# Side-chain changes in a nanobody designed against SoxZ

The target is the thiosulfate oxidation carrier complex protein SoxZ, from Alphaproteobacteria.

Target sequence: MKKPPRIKLPEAINPGQIIEVKTLATHVMETGNRKDGTGKIIPRNIIHTFTATFEGEEVFSATLGSGIAANPYIAFFMKVPGPGTLTLTWLDDAGTTTVEKVPLSVA

Starting nanobody, numbered sequentially along the chain: EVQLVESGGGLVQPGRSLTLSCAASGFIVVIYANGWYRQAPGKQRELVAAIEHDSINYADSVKGRFTISRDNAKNSIYLQMNSLRPEDTALYYCARLRVGGGEYKPKYWGQGTQVTVSS

This is the structural model for those sequences.
């Protein structure tokens, strides 16, 4: 069972403010170099793409490599012009797309 | 460079079926909202169907007859059109969408593929 990602935002956001978005995903980040108890290679399975969109427009993206440790932490800055939905997407090698939709309210 | 290339249009008789394809490049389709629009002669482009992750929306005029789908491996979206009627005759466009104020706003368009439904 995959645990939902943890997202941290400022408590209050003014229109036009630049905020820091902190994210922590639960994921094994399997490198493809490890063997199981029978000596078989465990296939690589990493989150390779993280994308943040605000109201459908990209505000941040990252490509992750196999050198990233389990449970990757990603933080980024974004301008919040007004209320809207921040959508965070993690795509891994298994074809799993994890989506978190975070409504942003402004004071 | 974002590109959307539609295919699969043609001339069909009423009541028949047709499948449209839209191959995308320059972005990963599952990350964004995408959809099909159509434009009949003398009319404005209208939304036919949209897909965003798990959410699908259809225009009322096509519900139950048309199905939008996505193939992540091919980075493509599709429109299955069943029970076609003459009023479905239009130039069909694939679009990548922005979501603003609860509405879809097309940002990138394909060149379109013609669907003609005629006896």
């Amino acid at each position: 069972m995959k645990k939902p990602p943890r997202i941290k935002l400022p408590e209050a956001i003014n229109p036009g403010q630049i905020i820091e978005v902190k994210t922590l995903a639960t994921h094994v980040m399997e490198t493809g170099n490890r063997k199981d108890g029978t000596g078989k290679i465990i296939p690589r399975n990493i989150i390779h793409t993280f994308t943040a969109t605000f109201e459908g427009e990209e505000v941040f993206s990252a490509t992750l490599g196999s050198g990233i440790a389990a449970n990757p932490y990603i933080a980024f800055f974004m301008k919040v012009p007004g209320p809207g939905t921040l959508t965070l997407t993690w795509l891994d090698d298994a074809g799993t797309t994890t989506v978190e939709k975070v409504p942003l309210s402004v004071a | 460079e974002v590109q959307l290339v539609e295919s699969g249009g043609g001339l069909v008789q009423p009541g028949r079926s047709l499948t449209l394809s839209c191959a995308a490049s320059g972005f990963i389709v599952v990350i964004y909202a995408n959809g099909w629009y159509r434009q009949a002669p003398g009319k404005q482009r209208e939304l036919v169907a949209a897909i965003e992750h798990d959410s699908i929306n259809y225009a009322d005029s096509v519900k139950g007859r048309f199905t939008i789908s996505r193939d992540n491996a091919k980075n493509s979206i599709y429109l299955q059109m069943n029970s076609l009627r003459p009023e479905d005759t239009a130039l069909y466009y694939c679009a990548r969408l922005r979501v603003g104020g609860g509405e879809y706003k097309p940002k990138y368009w394909g060149q379109g593929t013609q669907v003609t439904v005629s006896s």

All structures and outcomes here are computed predictions, and none has been measured in a lab.

## H53F

His53, in the binder's CDR2 loop, rests against Val99 on a strand of the target. This mutant replaces it with phenylalanine, a slightly larger ring with no polar atoms.

The change is computed to be unfavorable, so the starting design stays. The mutant has no reliable predicted placement on SoxZ, which leaves no new contacts to inspect. An aromatic ring alone is apparently not enough to stand in for histidine.

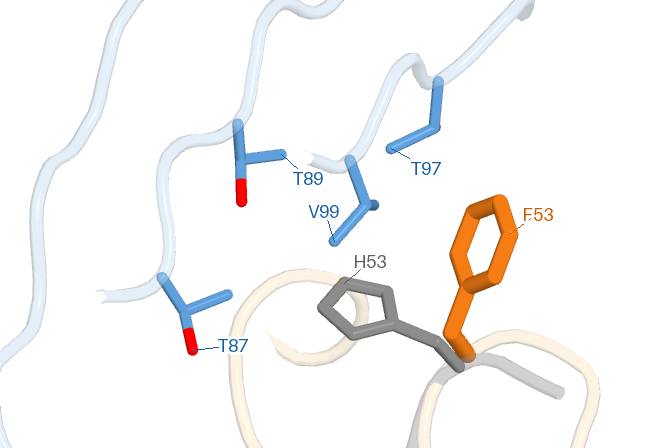
The H53F change near target Thr87, Thr89, Thr97 and Val99, with the old side chain in gray, the new one in orange and the target's residues in blue. Dashes in these pictures mark polar contacts in a single prediction; a bond that most other predictions lack is treated as absent in the text.

## H53K

The same histidine, lying against target Val99, now becomes lysine, which is long, flexible and positively charged.

This mutant is expected to be a weaker binder than the start and is set aside. Its position on the target is uncertain. One plausible reading is that a mobile, charged chain makes a poorer neighbor for valine than a compact ring does.

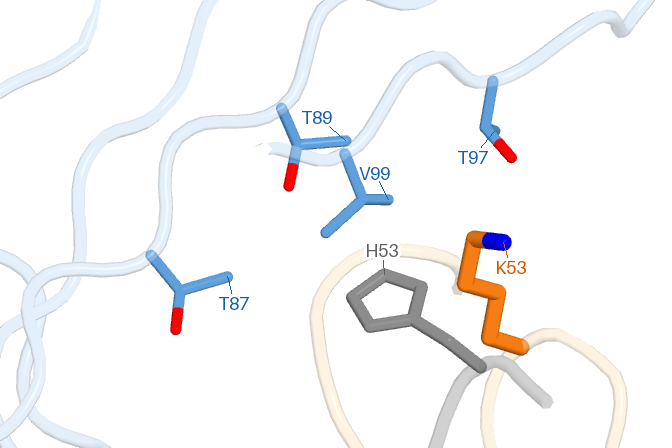
Binder position 53 in H53K, shown with target Thr87, Thr89, Thr97 and Val99.

## I31N

Ile31 in CDR1 sits against target Thr51 and Thr89. Asparagine puts a polar amide of similar size in place of its hydrocarbon side chain.

The swap is predicted to be harmful, and Ile31 is retained. No trustworthy arrangement of the complex emerges. Threonine carries a methyl group as well as a hydroxyl, so these target strands can offer a partly nonpolar surface. Isoleucine probably covers it more readily than an amide, which must give up hydrogen bonds to water when buried.

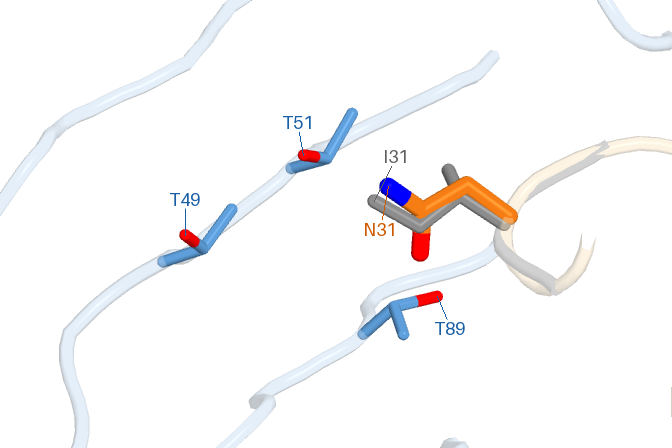
The I31N mutant laid onto the earlier design's pose, beside target Thr49, Thr51 and Thr89.

## V30S

The neighboring CDR1 residue, Val30, touches target Thr97. Here it becomes the smaller, polar serine.

Compared with the start, the change is computed to be unfavorable, and it is dropped. The prediction cannot place this mutant with confidence. Serine lacks valine's methyl groups, so the likely cost is lost nonpolar contact with the threonine.

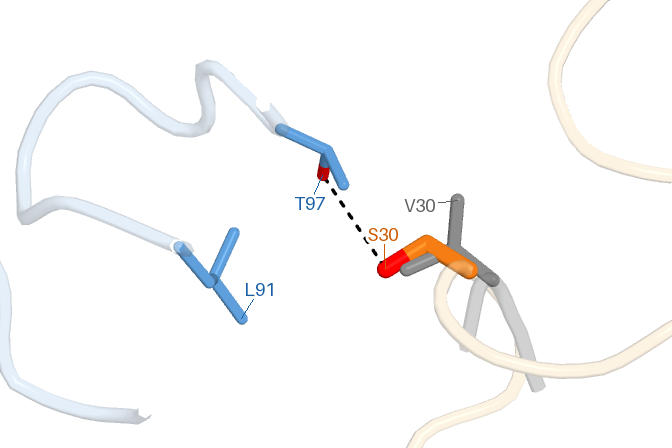
A close view of V30S with target Leu91 and Thr97.

## Y32N

Tyr32 in CDR1 lies against target Thr53 and forms a hydrogen bond with target Glu58. Its replacement, asparagine, can also form hydrogen bonds but is much shorter.

A weaker binder is expected, so the starting design remains the best so far. How the mutant would sit on SoxZ is unresolved. Tyrosine supplies a broad ring with a hydroxyl at its far end, and asparagine probably cannot match either that surface or that reach.

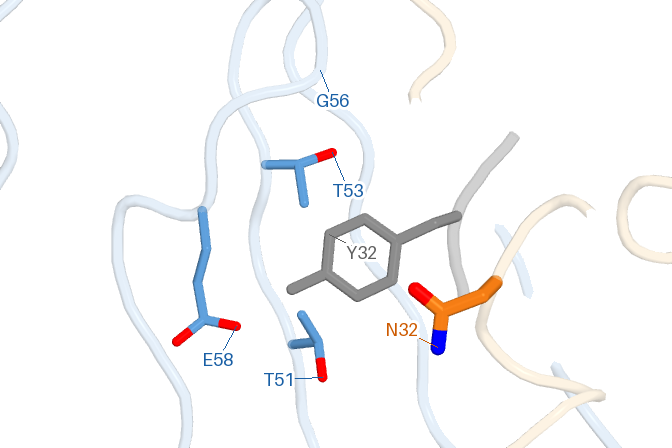
Target Thr51, Thr53, Gly56 and Glu58 around the Y32N change.

## H53M

This mutant exchanges the binder's His53, the partner of target Val99, for the flexible, nonpolar methionine.

Methionine is predicted to be harmful here and is not kept. Again there is no dependable model of the complex. If the site needed only hydrophobic contact, methionine or phenylalanine might have served, so histidine's particular shape and polarity seem to matter.

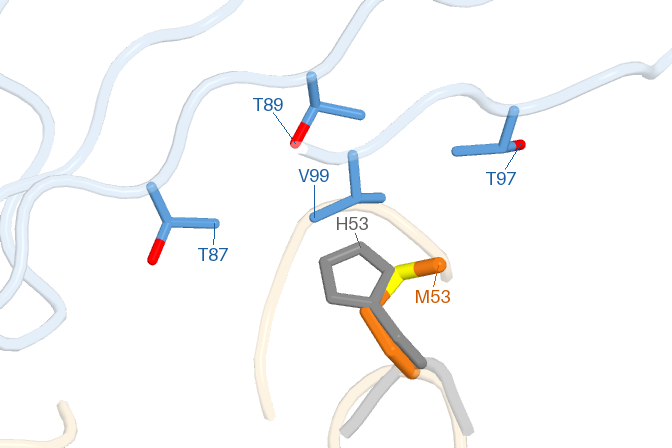
The H53M change alongside target Thr87, Thr89, Thr97 and Val99.

## V99T

The binder has its own Val99, in CDR3, whose backbone forms a hydrogen bond with the backbone of Glu55 in a target loop. Threonine keeps the branched shape while trading a methyl group for a hydroxyl.

This change is computed to be strongly favorable, and the mutant becomes the best design so far. The backbone hydrogen bond persists, and over in CDR1, Ile31 gains contact with target Leu91. Threonine may hold a similar backbone shape while better suiting the polar surroundings of the target loop. The modest shift in contacts does not fully explain so large an effect.

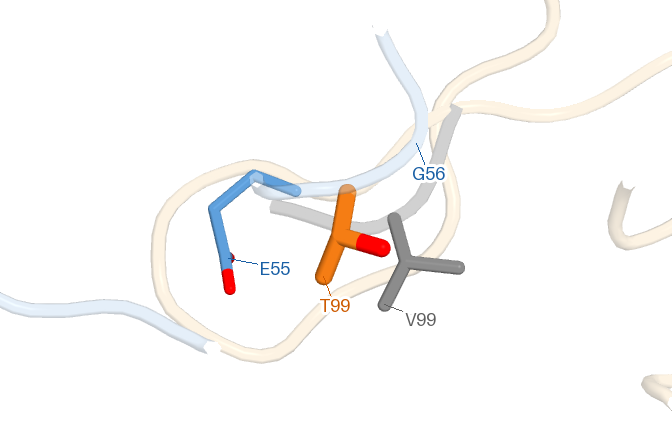
The binder's V99T change next to target Glu55 and Gly56.

## E103K

With V99T in place, Glu103 in CDR3 becomes lysine, reversing its charge. The glutamate makes no lasting contact with SoxZ.

The reversal is predicted to be helpful, and it joins V99T in the best design so far. Lys103 has no consistent partner either, so direct contacts do not account for the gain. Longer-range electrostatics might, since CDR3 faces an acidic stretch of the target that includes Glu55 and Glu57.

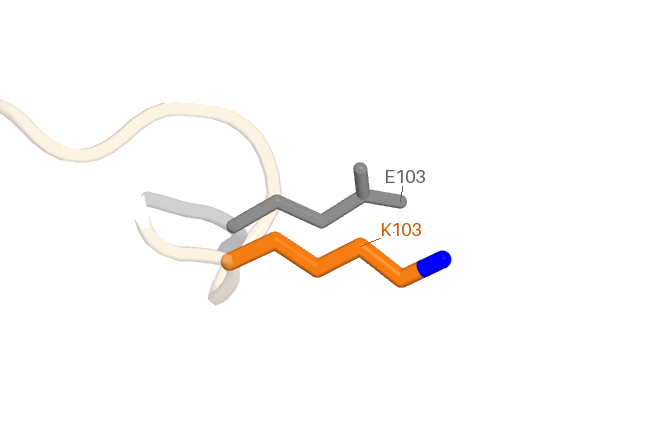
The E103K change, with no target residue near enough to be drawn.

## R98Y

In the best design so far, Arg98 of CDR3 forms a salt bridge with target Glu57 and leans on target Gly56. This mutant substitutes tyrosine.

It is expected to be a much weaker binder, and Arg98 stays. Tyr98 still reaches target Glu57, lying against it and forming a hydrogen bond, but the salt bridge from this position is gone. The result suggests that a neutral hydrogen bond is a poor substitute for charge pairing on this acidic patch.

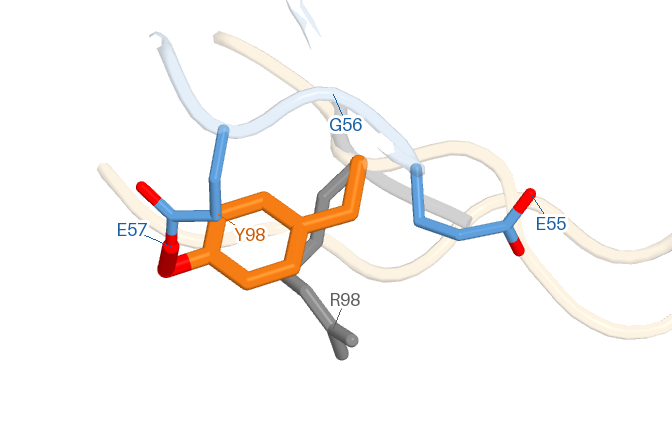
R98Y shown with target Glu55, Gly56 and Glu57.

## Y32D

The binder's Tyr32, whose steady contact in the best design so far is with target Thr53, changes to the short, negatively charged aspartate.

The effect is computed to be highly unfavorable, and the change is discarded. The nanobody can no longer be positioned reliably. As with asparagine, losing the ring is the likely problem, and a negative charge near target Glu58 could add to it.

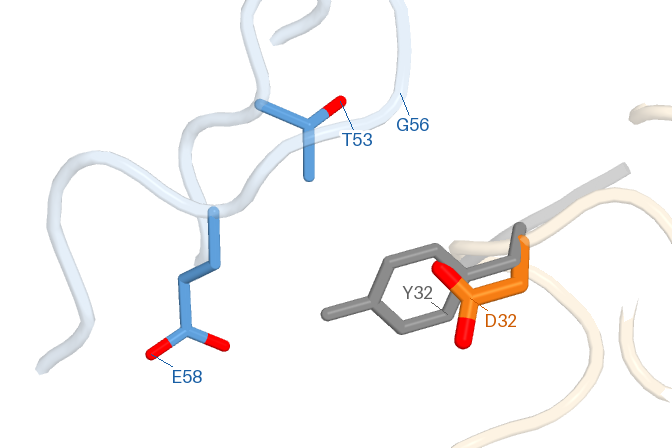
A close view of Y32D with target Thr53, Gly56 and Glu58.

## Y32I

Isoleucine now takes the place of Tyr32, offering target Thr53 a branched hydrocarbon where the ring has been.

This is predicted to be very harmful, so tyrosine remains. The bound arrangement is again uncertain. Polar, acidic and nonpolar replacements have all fared worse, which points to a need for tyrosine's size and flat shape, perhaps with its hydroxyl. These mutants do not separate the ring's role from the hydroxyl's.

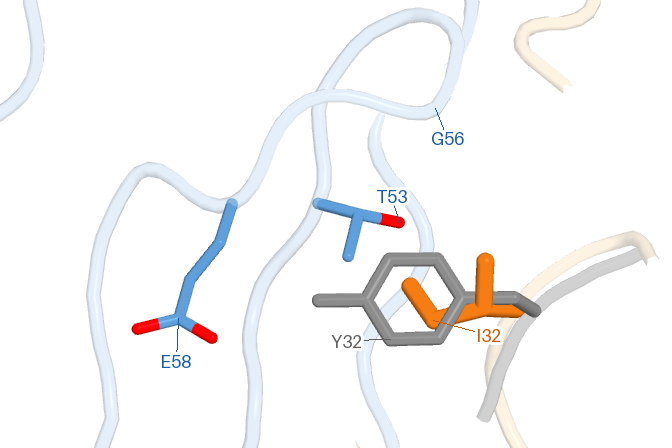
Target Thr53, Gly56 and Glu58 beside the Y32I change.

## E52Y

Glu52 in CDR2 makes a salt bridge with target Lys101. The mutant carries a bulky, neutral tyrosine there.

Binding is expected to be far weaker than for the best design so far, and Glu52 is kept. No convincing docked structure is obtained. Loss of the charge pair is the simplest explanation, although crowding by the ring could also contribute.

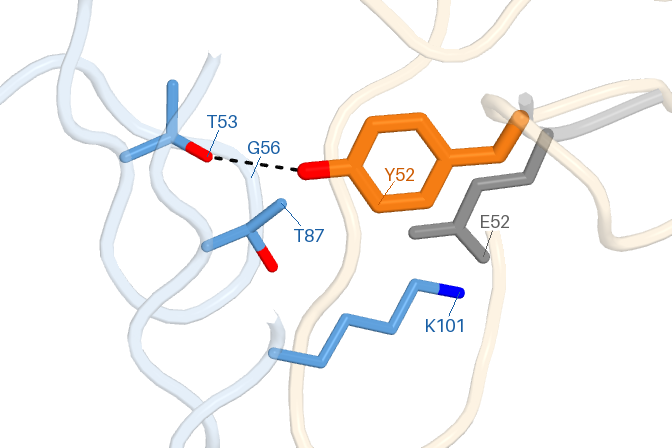
The E52Y change among target Thr53, Gly56, Thr87 and Lys101.

## H53G

Changing the binder's His53 to glycine removes the side chain that meets target Val99.

The removal is computed to be strongly unfavorable and is not carried forward. With no secure placement to examine, the reason can only be inferred: glycine gives up the contact and may also loosen CDR2 next to Glu52. Simply making room does not appear to be what this site needs.

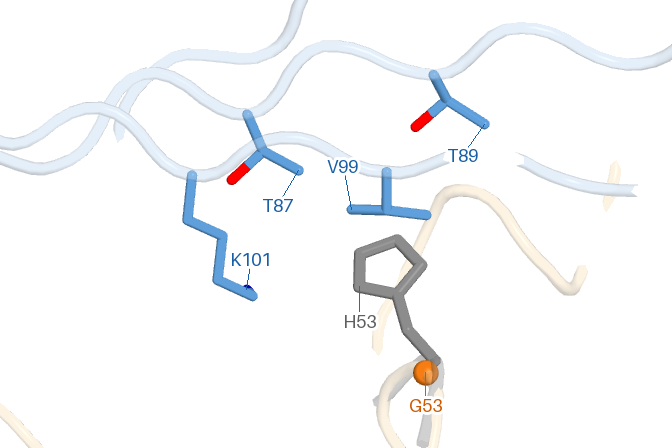
H53G shown with target Thr87, Thr89, Val99 and Lys101.

## T99P

In the best design so far, Thr99 of CDR3 pairs backbone to backbone with target Glu55 and also reaches that residue through a side-chain hydrogen bond. Here it becomes proline, whose side chain closes onto its own backbone nitrogen.

Proline is predicted to be very harmful, so Thr99 stays. Pro99 only grazes target Glu55 and Gly56, the hydrogen bonds disappear, and the binder's Arg98 loses contact with target Gly56. Valine and threonine both have a backbone NH and both support the pairing. Proline lacks that donor and restricts the backbone, either of which could undo it.

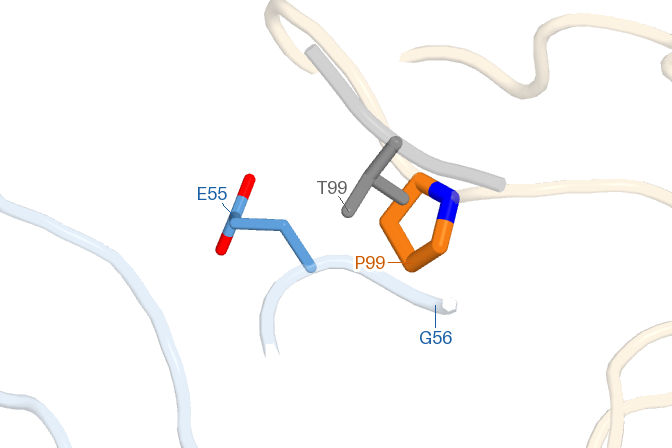
The binder's T99P change facing target Glu55 and Gly56.

## H53F with V99T and E103K

Phenylalanine again replaces the binder's His53, this time in the design carrying V99T and E103K. The histidine there still rests on target Val99.

The mutant is expected to be a much weaker binder than the best design so far and is set aside. As before, its placement is unreliable. The CDR3 changes apparently do not relieve the need for histidine in CDR2.

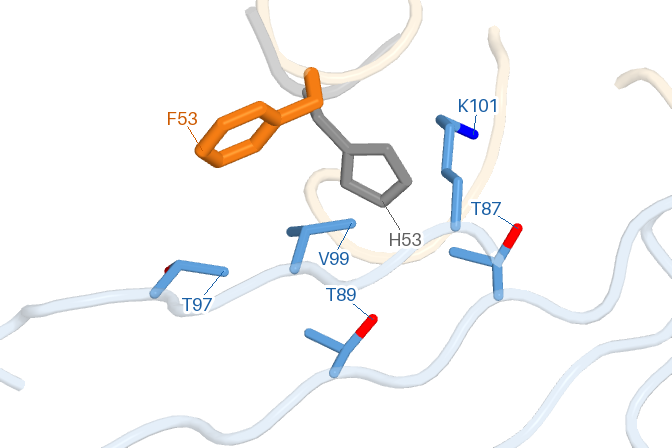
H53F beside target Thr87, Thr89, Thr97, Val99 and Lys101.

## G100P

Gly100 in CDR3 makes only glancing contact with target Glu55. This mutant replaces the most flexible residue with the most constrained, proline.

The change is computed to be favorable and is kept. Pro100 itself still only brushes target Glu55, but its neighbors' contacts shift. The binder's Thr99 gains a hydrogen bond to the backbone of target Gly56, and the backbone of the binder's Gly101 gains one to target Glu55, while Arg98 loses its contact with target Gly56. Proline probably steadies CDR3 in a shape suited to these bonds. Unlike position 99, this position has no backbone hydrogen bond with the target to lose.

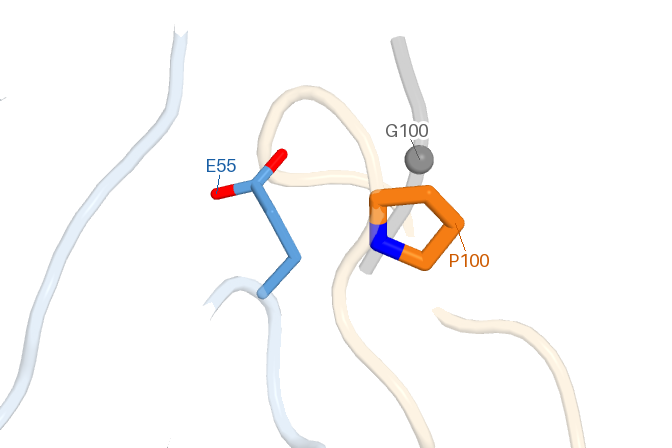
A close view of G100P with target Glu55.

## The design with V99T, G100P and E103K

The best design overall carries V99T, G100P and E103K, all in CDR3. It is expected to be a much stronger binder than the start, and its interface is predicted with confidence.

Final nanobody: EVQLVESGGGLVQPGRSLTLSCAASGFIVVIYANGWYRQAPGKQRELVAAIEHDSINYADSVKGRFTISRDNAKNSIYLQMNSLRPEDTALYYCARLRTPGGKYKPKYWGQGTQVTVSS

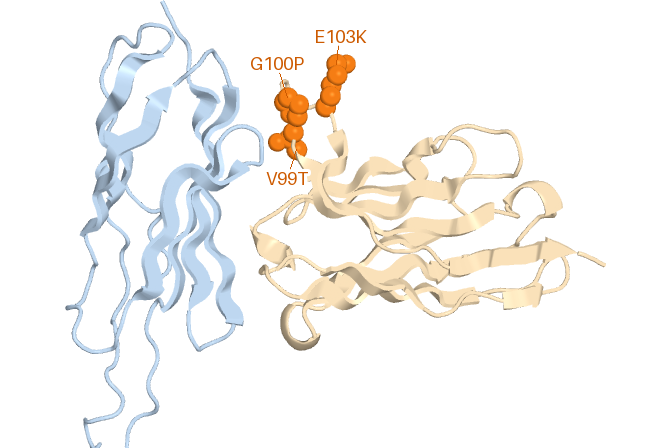
The whole final complex, with SoxZ in pale blue, the nanobody in pale orange and the side chains that differ from the start as orange spheres.

## What the predictions favor against SoxZ

On the target's threonine-rich strands, the predictions favor nonpolar side chains from CDR1. The binder's Ile28, Val30 and Ile31 gather around target Leu91, with Val30 also covering target Thr97 and Ile31 covering target Thr51 and Thr89. Tyr32 adds a ring against target Thr53 and a hydrogen bond to target Glu58. In CDR2, histidine at position 53 suits target Val99 better than any replacement tried.

Charged target residues are best met with opposite charges. The binder's Glu52 pairs with target Lys101, and its Arg98 and Lys107 pair with target Glu57, although the roles of Lys107 and Ile28 rest on modelled contacts alone. Lysine is also preferred to glutamate at binder position 103, even without a steady partner.

At the target's Glu55–Gly56 loop, the predictions favor hydrogen bonding from CDR3, with threonine at binder position 99 and proline at 100. They argue against proline at 99, small polar residues at 30 and 31, replacing Tyr32 or His53, and trading the salt bridges of Glu52 or Arg98 for a neutral ring.